# Antibody Fv substitutions against a Solirubrobacterales glutaredoxin family protein

The target was a glutaredoxin family protein from Solirubrobacterales, possibly a single domain of it: MRTVVLYGREGCCLCEQARELLLRARARHPFELCERDIEQDEALHRAYLERIPVVTLDGVPAFELFVDEQELERLLGEPGGPRSSGPTQPGPAPAGPAPSPQAPRQ

The starting Fv, numbered sequentially along each chain: VH: EVQLVESGGGLVQPGGSLRLSCAASGFTLSDYYIHWVRQAPGKGLEWVASIRRSVGRISYADSVKGRFTISADTSKNTAYLQMNSLRAEDTAVYYCARFAGFDPFGDDPEKEDYWGQGTLVTVSS VL: DIQMTQSPSSLSASVGDRVTITCRASQSVVGALAWYQQKPGSAPSLLIYSGVFLASGVPSRFSGSRSGTDFTLTISSLQPEDFATYYCQQFIYDGRATFGQGTKVEIK

Predicted starting complex, target first:
């Protein structure tokens, strides 16, 4: 299960917008959503106050301030590094008896 | 104690193949991004590839894409770099590494990275 | 690819000097920039992660700062053991990791 962390605080309009985008994406791409309140830690508060929301995917930073929905969908739809050309890729063409590896997904 | 140990380096002719191993101890390798980073003699650091087995993420530098394959064996707690079609410019010390986490107070608040000592790959006629 | 432009490529300094090294990312790295020290014959050693946080066991004379896509490593009072090569490095989810070209700090 992939994990998405949203760093933000109460009263942050951009953080709420990011949360709504993340929840929409979760309907299409399963992941665990964890939220961190930066005001609960002085070091986080100092480092992130002017940068929130910050979104990490599997512990790696992906967005700050604004979440690009098309890019989020692209990142969540890829099993490997940056090989996607858009937010959602069409599935492989129709079945035949020819396997990919699982259509050798990387 | 967390350790990463590389092995499998050596001398190989251009066009040849070599498989590097990165054996991990003190943590479950598949739960982290494991990176291969190389350094040609007298040159800077160049990231090569990464894998996080638990989430199915693999990435390659453009300079090695199509020639190198990164993988991991969970039962042996070991990552691998299969290097094919080797060229003289692939000559380097190859390190495996686990980078520090992003958030000092998050789910894994480690403030440390871990690197192996490196294994030398020499590609020459 | 995200390019990391590090400067200067080398510098000469004396023990006790204040040293600054800069790294500019070609696009946002979400503050996910690390600084490494490397001595000849050794693997790199982490100094700063996420742009500003000191790694475990690193002396407080090292500090990191960020202004947008510009990152700075500062050594407030250079010590004999600080003569080494320094690299910045980024790793964000969309991209591949990249290192700066390196900065060699030499004794004057």
């Amino acid at each position: 299960m992939r994990t998405v962390v949203l760093y933000g605080r109460e009263g942050c309009c951009l953080c709420e917008q990011a949360r709504e985008l993340l929840l929409r994406a979760r309907a299409r791409h399963p992941f665990e959503l964890c939220e961190r309140d930066i005001e609960q830690d002085e070091a986080l508060h100092r480092a992130y106050l002017e940068r929130i929301p910050v979104v990490t995917l599997d512990g790696v930073p992906a967005f700050e301030l604004f979440v690009d929905e098309q890019e989020l969908e692209r990142l969540l739809g890829e099993p490997g590094g940056p090989r996607s050309s858009g937010p959602t890729q069409p599935g492989p063409a129709p079945a035949g008896p020819a396997p990919s590896p699982q259509a050798p997904r990387q | 104690e967390v350790q990463l140990v590389e092995s499998g380096g050596g001398l190989v002719q251009p066009g040849g193949s070599l498989r590097l191993s990165c054996a991990a101890s003190g943590f479950t390798l598949s739960d982290y991004y494991i990176h291969w980073v190389r350094q040609a003699p007298g040159k800077g650091l160049e990231w090569v590839a990464s894998i996080r087995r638990s989430v199915g993420r693999i990435s390659y530098a453009d300079s090695v894409k199509g020639r190198f394959t990164i993988s991991a064996d969970t039962s042996k707690n070991t990552a691998y770099l299969q290097m094919n079609s080797l060229r003289a410019e692939d000559t380097a010390v190859y390190y495996c590494a686990r980078f520090a986490g992003f958030d000092p107070f998050g789910d894994d608040p480690e403030k440390e990275d871990y690197w192996g000592q490196g294994t030398l790959v020499t590609v020459s006629s | 690819d995200i390019q990391m432009t590090q400067s200067p490529s080398s510098l000469s300094a004396s023990v006790g000097d204040r040293v600054t090294i800069t790294c500019r990312a070609s696009q946002s790295v979400v503050g996910a920039l690390a600084w490494y020290q490397q001595k000849p014959g050794s693997a790199p050693s982490l100094l700063i992660y996420s742009g500003v946080f000191l790694a475990s066991g690193v002396p407080s004379r090292f500090s990191g700062s960020r202004s947008g896509t510009d990152f700075t490593l500062t050594i407030s009072s250079l010590q004999p053991e600080d003569f080494a090569t320094y690299y910045c490095q980024q790793f964000i989810y969309d991209g591949r990791a990249t290192f700066g070209q390196g900065t060699k700090v030499e004794i004057k």

All structures and changes in binding described here are computed predictions, not measurements.

## The light-chain loops and the target's Val60–Glu64 stretch

The first variant was VL Ile92Met, in CDR-L3, where the isoleucine grazed target Val60 and Pro61. It was predicted to diminish binding, and the starting design remained the incumbent. No reliable pose emerged, so it was unclear what the longer, more flexible methionine had disturbed.

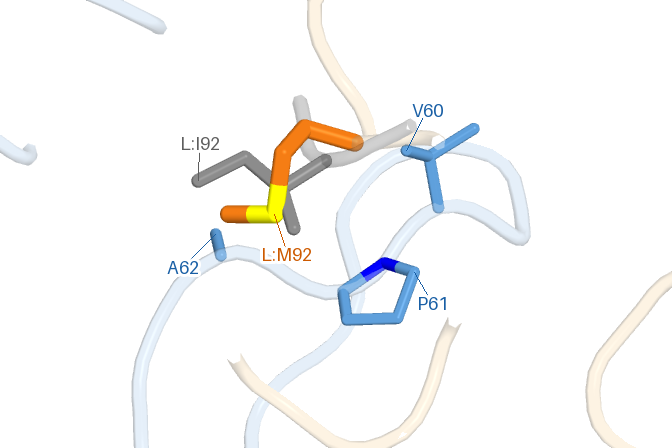
VL Ile92Met near target Val60, Pro61 and Ala62, with the old side chain gray, the new one orange and target residues blue. Dashes in these pictures mark polar contacts in a single prediction; the text follows the consensus of the predictions, so the two can differ.

VL Val30Ile altered a CDR-L1 residue that lay against target Pro61, Phe63 and Glu64 and made a backbone hydrogen bond to target Arg51. Predicted affinity was higher, and this variant became the incumbent. In a shifted pose, the isoleucine lost the hydrogen bond but kept the packing and extended it to target Ala62. Its extra methyl group probably covered this largely nonpolar strand more fully.

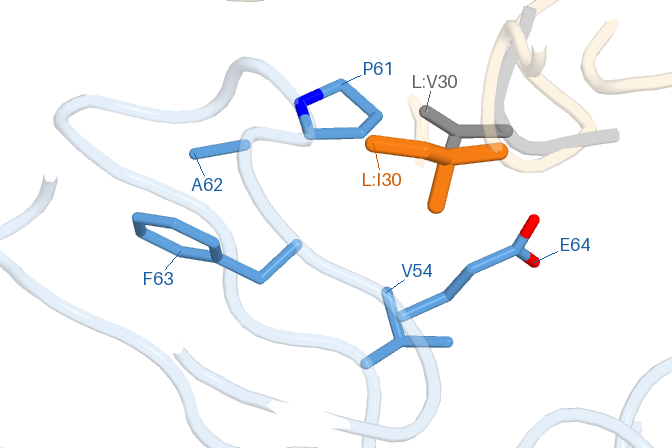
VL Val30Ile beside target Pro61, Ala62, Phe63 and Glu64.

Next came VH Phe99His + VL Ala32Gly. The CDR-H3 phenylalanine rested on Pro101 in the target's proline-rich tail, and the CDR-L1 alanine on target Pro61. The pair was predicted to be very harmful and was dropped. The complex could not be modelled with confidence. Both substitutions reduced nonpolar surface, but neither could be blamed individually.

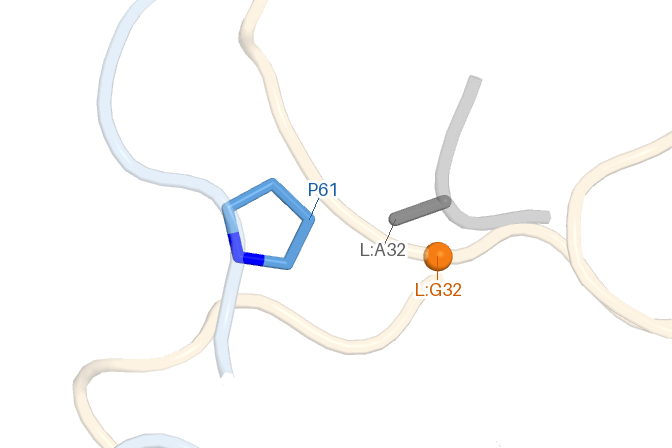
VL Ala32Gly beside target Pro61.

VL Gly31Leu added a side chain at a CDR-L1 position with no consistent target contact. The predicted effect was negative, so the glycine stayed. The leucine reached target Ala47 and Tyr48, but the pose moved and hydrogen bonds were lost from VH Asp103 to target Tyr7 and from VL Tyr93 to target Asp58. Accommodating the bulk may have cost more than the new packing returned.

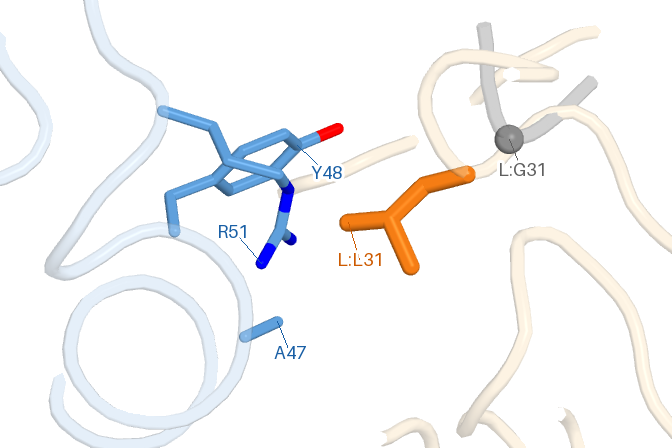
VL Gly31Leu near target Ala47, Tyr48 and Arg51.

In VH Phe99Tyr + VL Phe91Leu, the first ring had touched target Pro101, while the second, in CDR-L3, had covered target Val60 and tail residues Pro99 to Pro101. The variant was predicted to be damaging and was set aside. After a change in pose, VH Tyr99 had no lasting contact and VL Leu91 only brushed target Val60 and Pro61. Thinner packing was a plausible cause, though the two substitutions could not be separated.

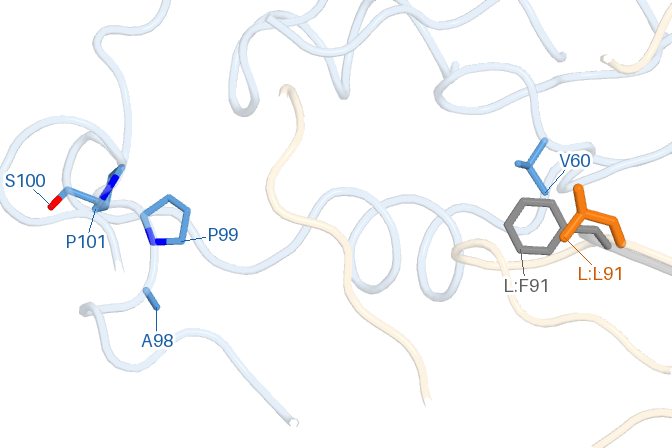
VL Phe91Leu with target Val60, Pro99, Ser100 and Pro101.

## CDR-H2, CDR-H3 and CDR-L3 around the target's sheet and tail

VH Ile58Tyr replaced a CDR-H2 residue in marginal contact with target Gly80. It was predicted to be tolerated, with essentially no change, and the incumbent stood. The pose shifted and the tyrosine skimmed target Pro82 and Arg83, suggesting a peripheral position where a larger ring had little to grip.

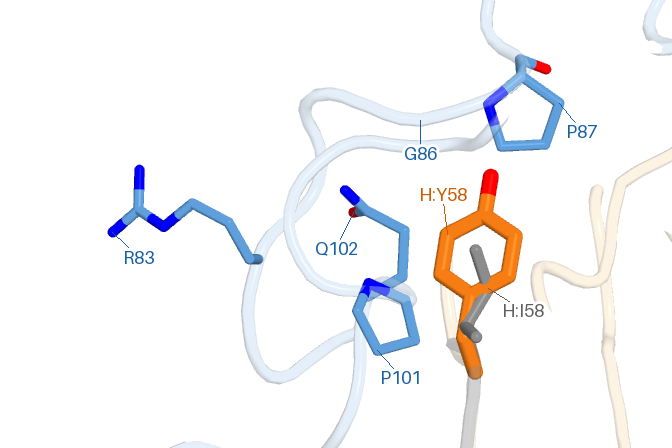
VH Ile58Tyr near target Arg83, Gly86 and Pro87.

VH Asp103Gln changed a CDR-H3 residue that packed against and hydrogen-bonded to target Tyr7 and formed a salt bridge with target Arg36. Predicted affinity was lower, and the aspartate was retained. In the altered pose, the glutamine kept only a faint contact with target Tyr7. Removing a negative charge near the target arginine was a likely cost.

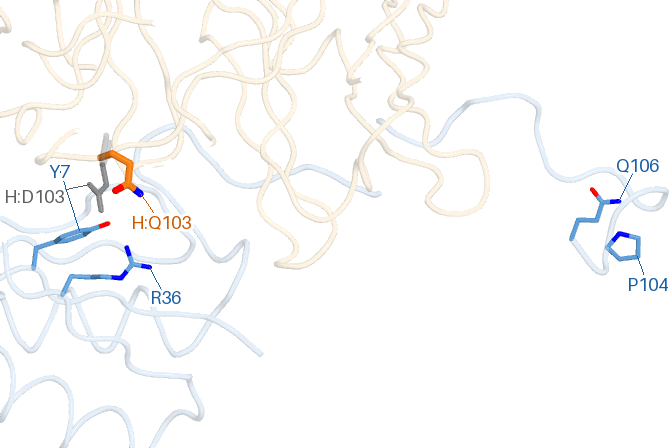
VH Asp103Gln beside target Tyr7 and Arg36.

VL Phe91Tyr added a hydroxyl to the ring lying on target Val60 and the tail. This was predicted to be harmful and was not kept. The complex rearranged: the tyrosine met target Pro92 instead, and VH Tyr33 also lost its contact with target Val60. A polar ring tip may have suited the surroundings of that valine poorly.

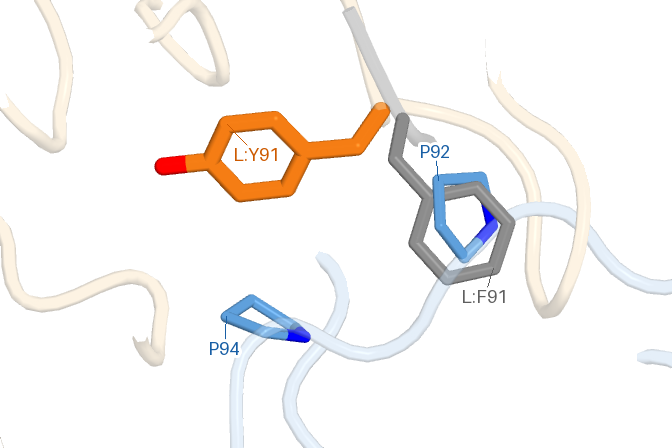
VL Phe91Tyr near target Pro92 and Pro94.

VH Phe105Asn + VL Tyr93Trp changed two aromatics. The CDR-H3 phenylalanine lay against target Asp41 and Leu44. The CDR-L3 tyrosine hydrogen-bonded to target Arg2 and Asp58, packed against target Leu57, Val60, Ala62, Leu75 and Pro99, and shared a backbone hydrogen bond with target Pro61. The predicted effect was strongly negative, and the incumbent was unchanged. No dependable pose was found. Tryptophan lacks tyrosine's hydroxyl and asparagine offers little nonpolar surface, so either or both could have been responsible.

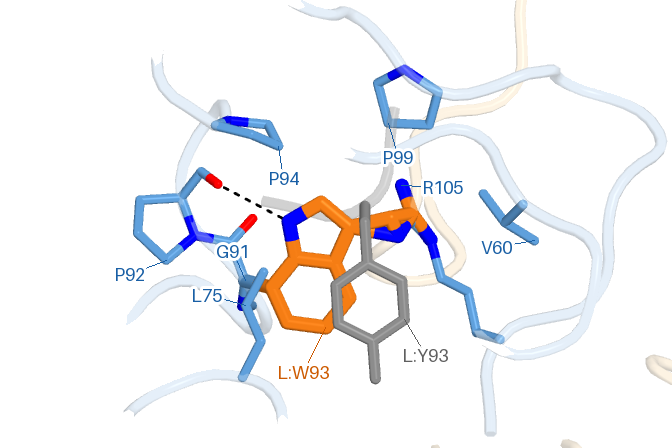
VL Tyr93Trp with target Val60, Leu75 and nearby tail residues.

VH Phe102Ile + VH Phe105Trp stayed within CDR-H3. VH Phe102 spanned target Tyr7, Tyr48, Val54, Thr56 and Pro61, while VH Phe105 touched target Asp41 and Leu44. The combination was predicted to diminish binding and was discarded. With the pose displaced, the isoleucine reached only target Thr56 and Pro61, and the tryptophan met target Tyr7, Arg36 and Leu44. Losing the broad ring at VH 102 may have outweighed the tryptophan's new contacts, but neither substitution was tested alone.

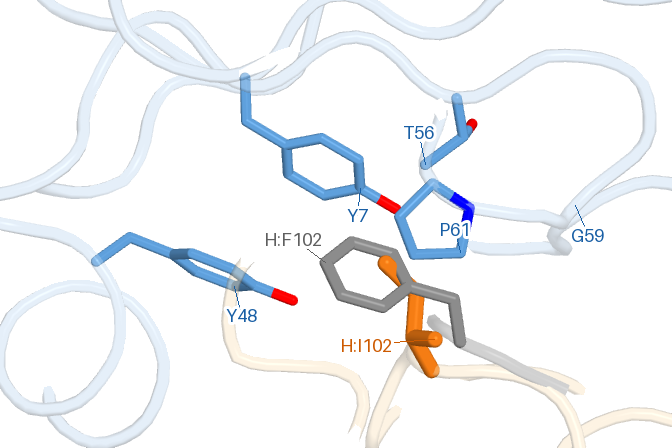
VH Phe102Ile with target Tyr7, Tyr48, Thr56 and Pro61.

VH Gly101Tyr put a ring on a CDR-H3 glycine that only just reached target Gln102. Predicted affinity was much lower, and the glycine was kept. The tyrosine leaned on target Arg105 at the far end of the tail, and in the changed pose VH Phe102 and VH Asp103 left target Tyr48 and Tyr7, respectively. These changes did not readily explain so large a drop; the loop may have needed glycine's backbone freedom.

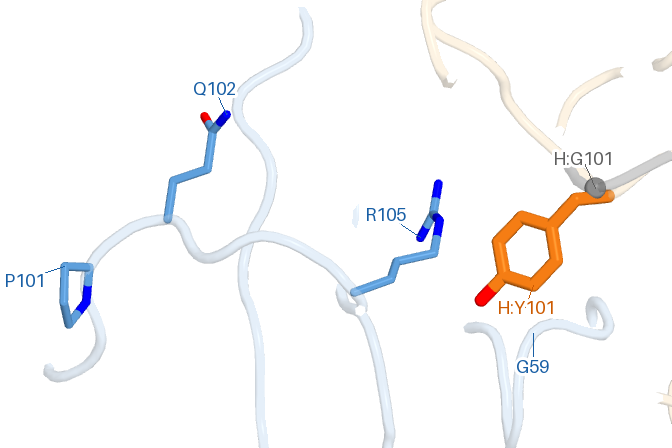
VH Gly101Tyr near target Gly59, Gln102 and Arg105.

VL Asp94Trp replaced a CDR-L3 aspartate that formed a salt bridge with target Arg74. It was predicted to be severely damaging and went no further. There was no trustworthy pose to inspect, but a bulky, neutral indole could not have preserved the charge pair and may have crowded the loop beside VL Tyr93.

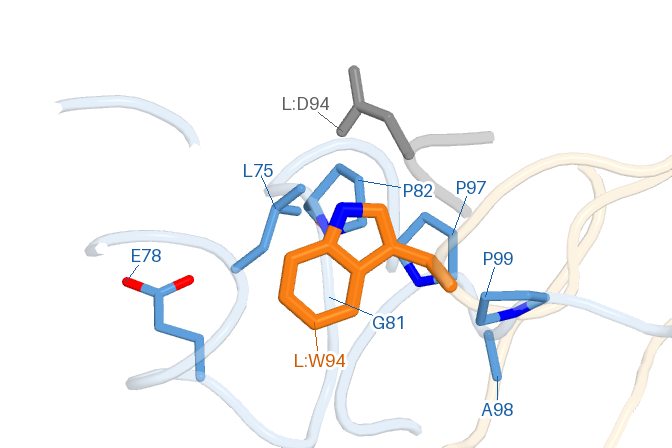
VL Asp94Trp near target Leu75, Glu78 and Pro82.

## CDR-H3 and CDR-L1 near target Arg36 and Tyr48

VH Asp107Glu lengthened a CDR-H3 side chain that had no persistent target contact in the incumbent. It was predicted to boost binding and was carried forward. The glutamate formed a salt bridge with target Arg36. As the pose shifted, VH Pro104 took over from VH Asp103 on target Tyr7 and also met target Val54, while VH Phe102 left target Tyr48. Longer reach probably helped, although VH Asp107 had formed the same bridge in several rejected variants, so the bridge alone did not guarantee a gain.

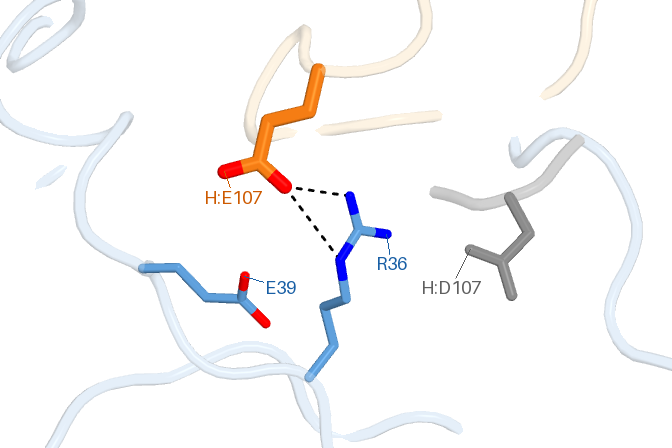
VH Asp107Glu near target Arg36 and Glu39.

VH Phe99Ser + VL Gly31Leu altered residues that now lightly touched target Gln106 and Tyr48, respectively. The predicted effect was negative, leaving the incumbent in place. The serine found no stable partner. The leucine packed against target Tyr48, but VL Phe53 lost its own contact there as the pose moved. This echoed the result for VL Gly31Leu alone, though the serine may also have contributed.

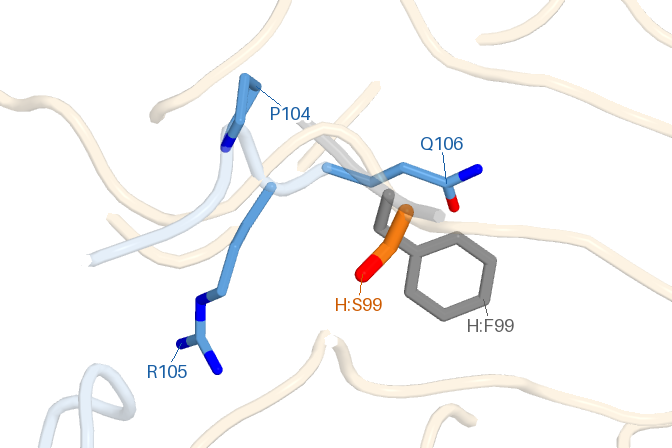
VH Phe99Ser near target Pro104, Arg105 and Gln106.

## The heavy-chain loops and CDR-L3 near the target's Asp58–Val60 turn

VH Arg57Ile + VL Phe91Trp involved a CDR-H2 arginine that paired with target Glu78 but sat close to the like charge of target Arg2, and the CDR-L3 ring on target Val60 and Gln106. The variant was predicted to be advantageous and became the incumbent. In the new pose, the isoleucine packed against target Asp58, Pro79 and Gly80, and the tryptophan stayed on target Val60. VH Tyr33 and VL Tyr93 gained hydrogen bonds to the backbones of target Asp58 and Gly80, respectively. Relief of charge repulsion and a larger, mostly nonpolar ring were both plausible contributors, and neither was isolated.

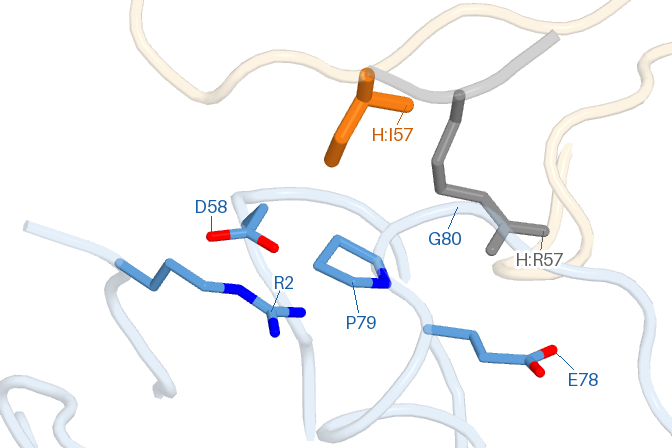
VH Arg57Ile with target Arg2, Asp58, Glu78, Pro79 and Gly80.

VH Ser54Asn changed a CDR-H2 residue with no regular target contact. It was predicted to be harmless but no better, and was not adopted. Although the pose moved, the asparagine likewise made no sustained contact, as might be expected of a polar exchange away from the interface.

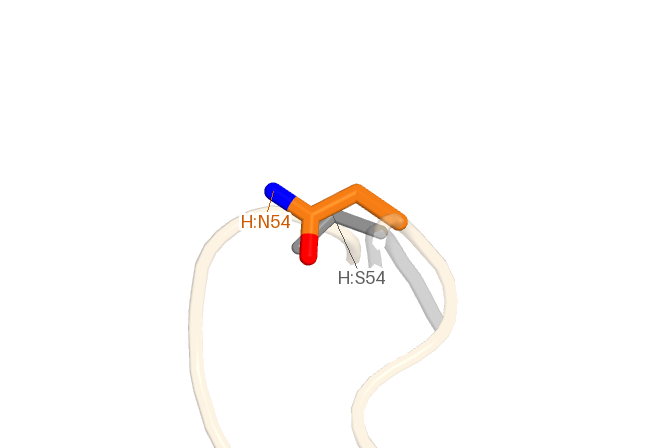
VH Ser54Asn, with no target residue close enough to be drawn.

VH Gly106Ser added a small side chain at a CDR-H3 position that also lacked a consistent target contact. The substitution was predicted to be highly damaging, and the incumbent was retained. No credible pose resulted, and contacts offered no explanation. The glycine may have permitted a backbone turn that serine could not easily adopt.

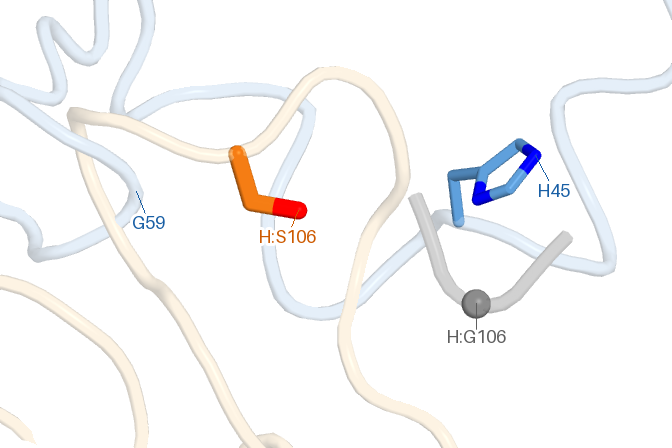
VH Gly106Ser near target His45 and Gly59.

## The whole interface

The best design carried VH Arg57Ile + VH Asp107Glu + VL Val30Ile + VL Phe91Trp. Its predicted binding was far better than that of the starting design, and its interface was modelled with moderate confidence.

Its sequence was: VH: EVQLVESGGGLVQPGGSLRLSCAASGFTLSDYYIHWVRQAPGKGLEWVASIRRSVGIISYADSVKGRFTISADTSKNTAYLQMNSLRAEDTAVYYCARFAGFDPFGEDPEKEDYWGQGTLVTVSS VL: DIQMTQSPSSLSASVGDRVTITCRASQSVIGALAWYQQKPGSAPSLLIYSGVFLASGVPSRFSGSRSGTDFTLTISSLQPEDFATYYCQQWIYDGRATFGQGTKVEIK

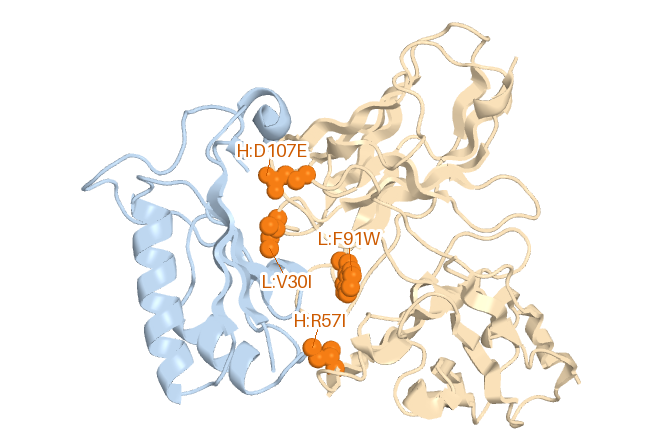
The final complex, with the target pale blue, the binder pale orange and side chains that differ from the start shown as orange spheres.

The predictions favored broad nonpolar coverage of the target's sheet, especially Val60 to Phe63. That meant isoleucine at VL 30, phenylalanine at VH 102, and phenylalanine or tryptophan at VL 91. Tyrosines at VL 93 and VH 33 combined packing on target Val60 with hydrogen bonds to target Asp58, whose backbone also engaged VH Arg52. VH Pro104 and VH Phe105 covered target Tyr7, while VL Val52 and VL Phe53 lay on target Tyr48.

Around the edges, the predictions favored keeping acidic residues at VH 103 and VL 94 and using glutamate at VH 107, although none of these held a salt bridge in the final model. Isoleucine in place of arginine at VH 57, near target Arg2, was favored only as tested, together with VL Trp91.

The predictions argued against replacing the glycines at VH 101, VH 106 and VL 31, and against methionine at VL 92 or tyrosine at VL 91. Every variant that changed VH Phe99 was also predicted to bind worse, but each carried a second substitution. Contacts with the target's proline-rich tail varied from model to model and offered little to build on.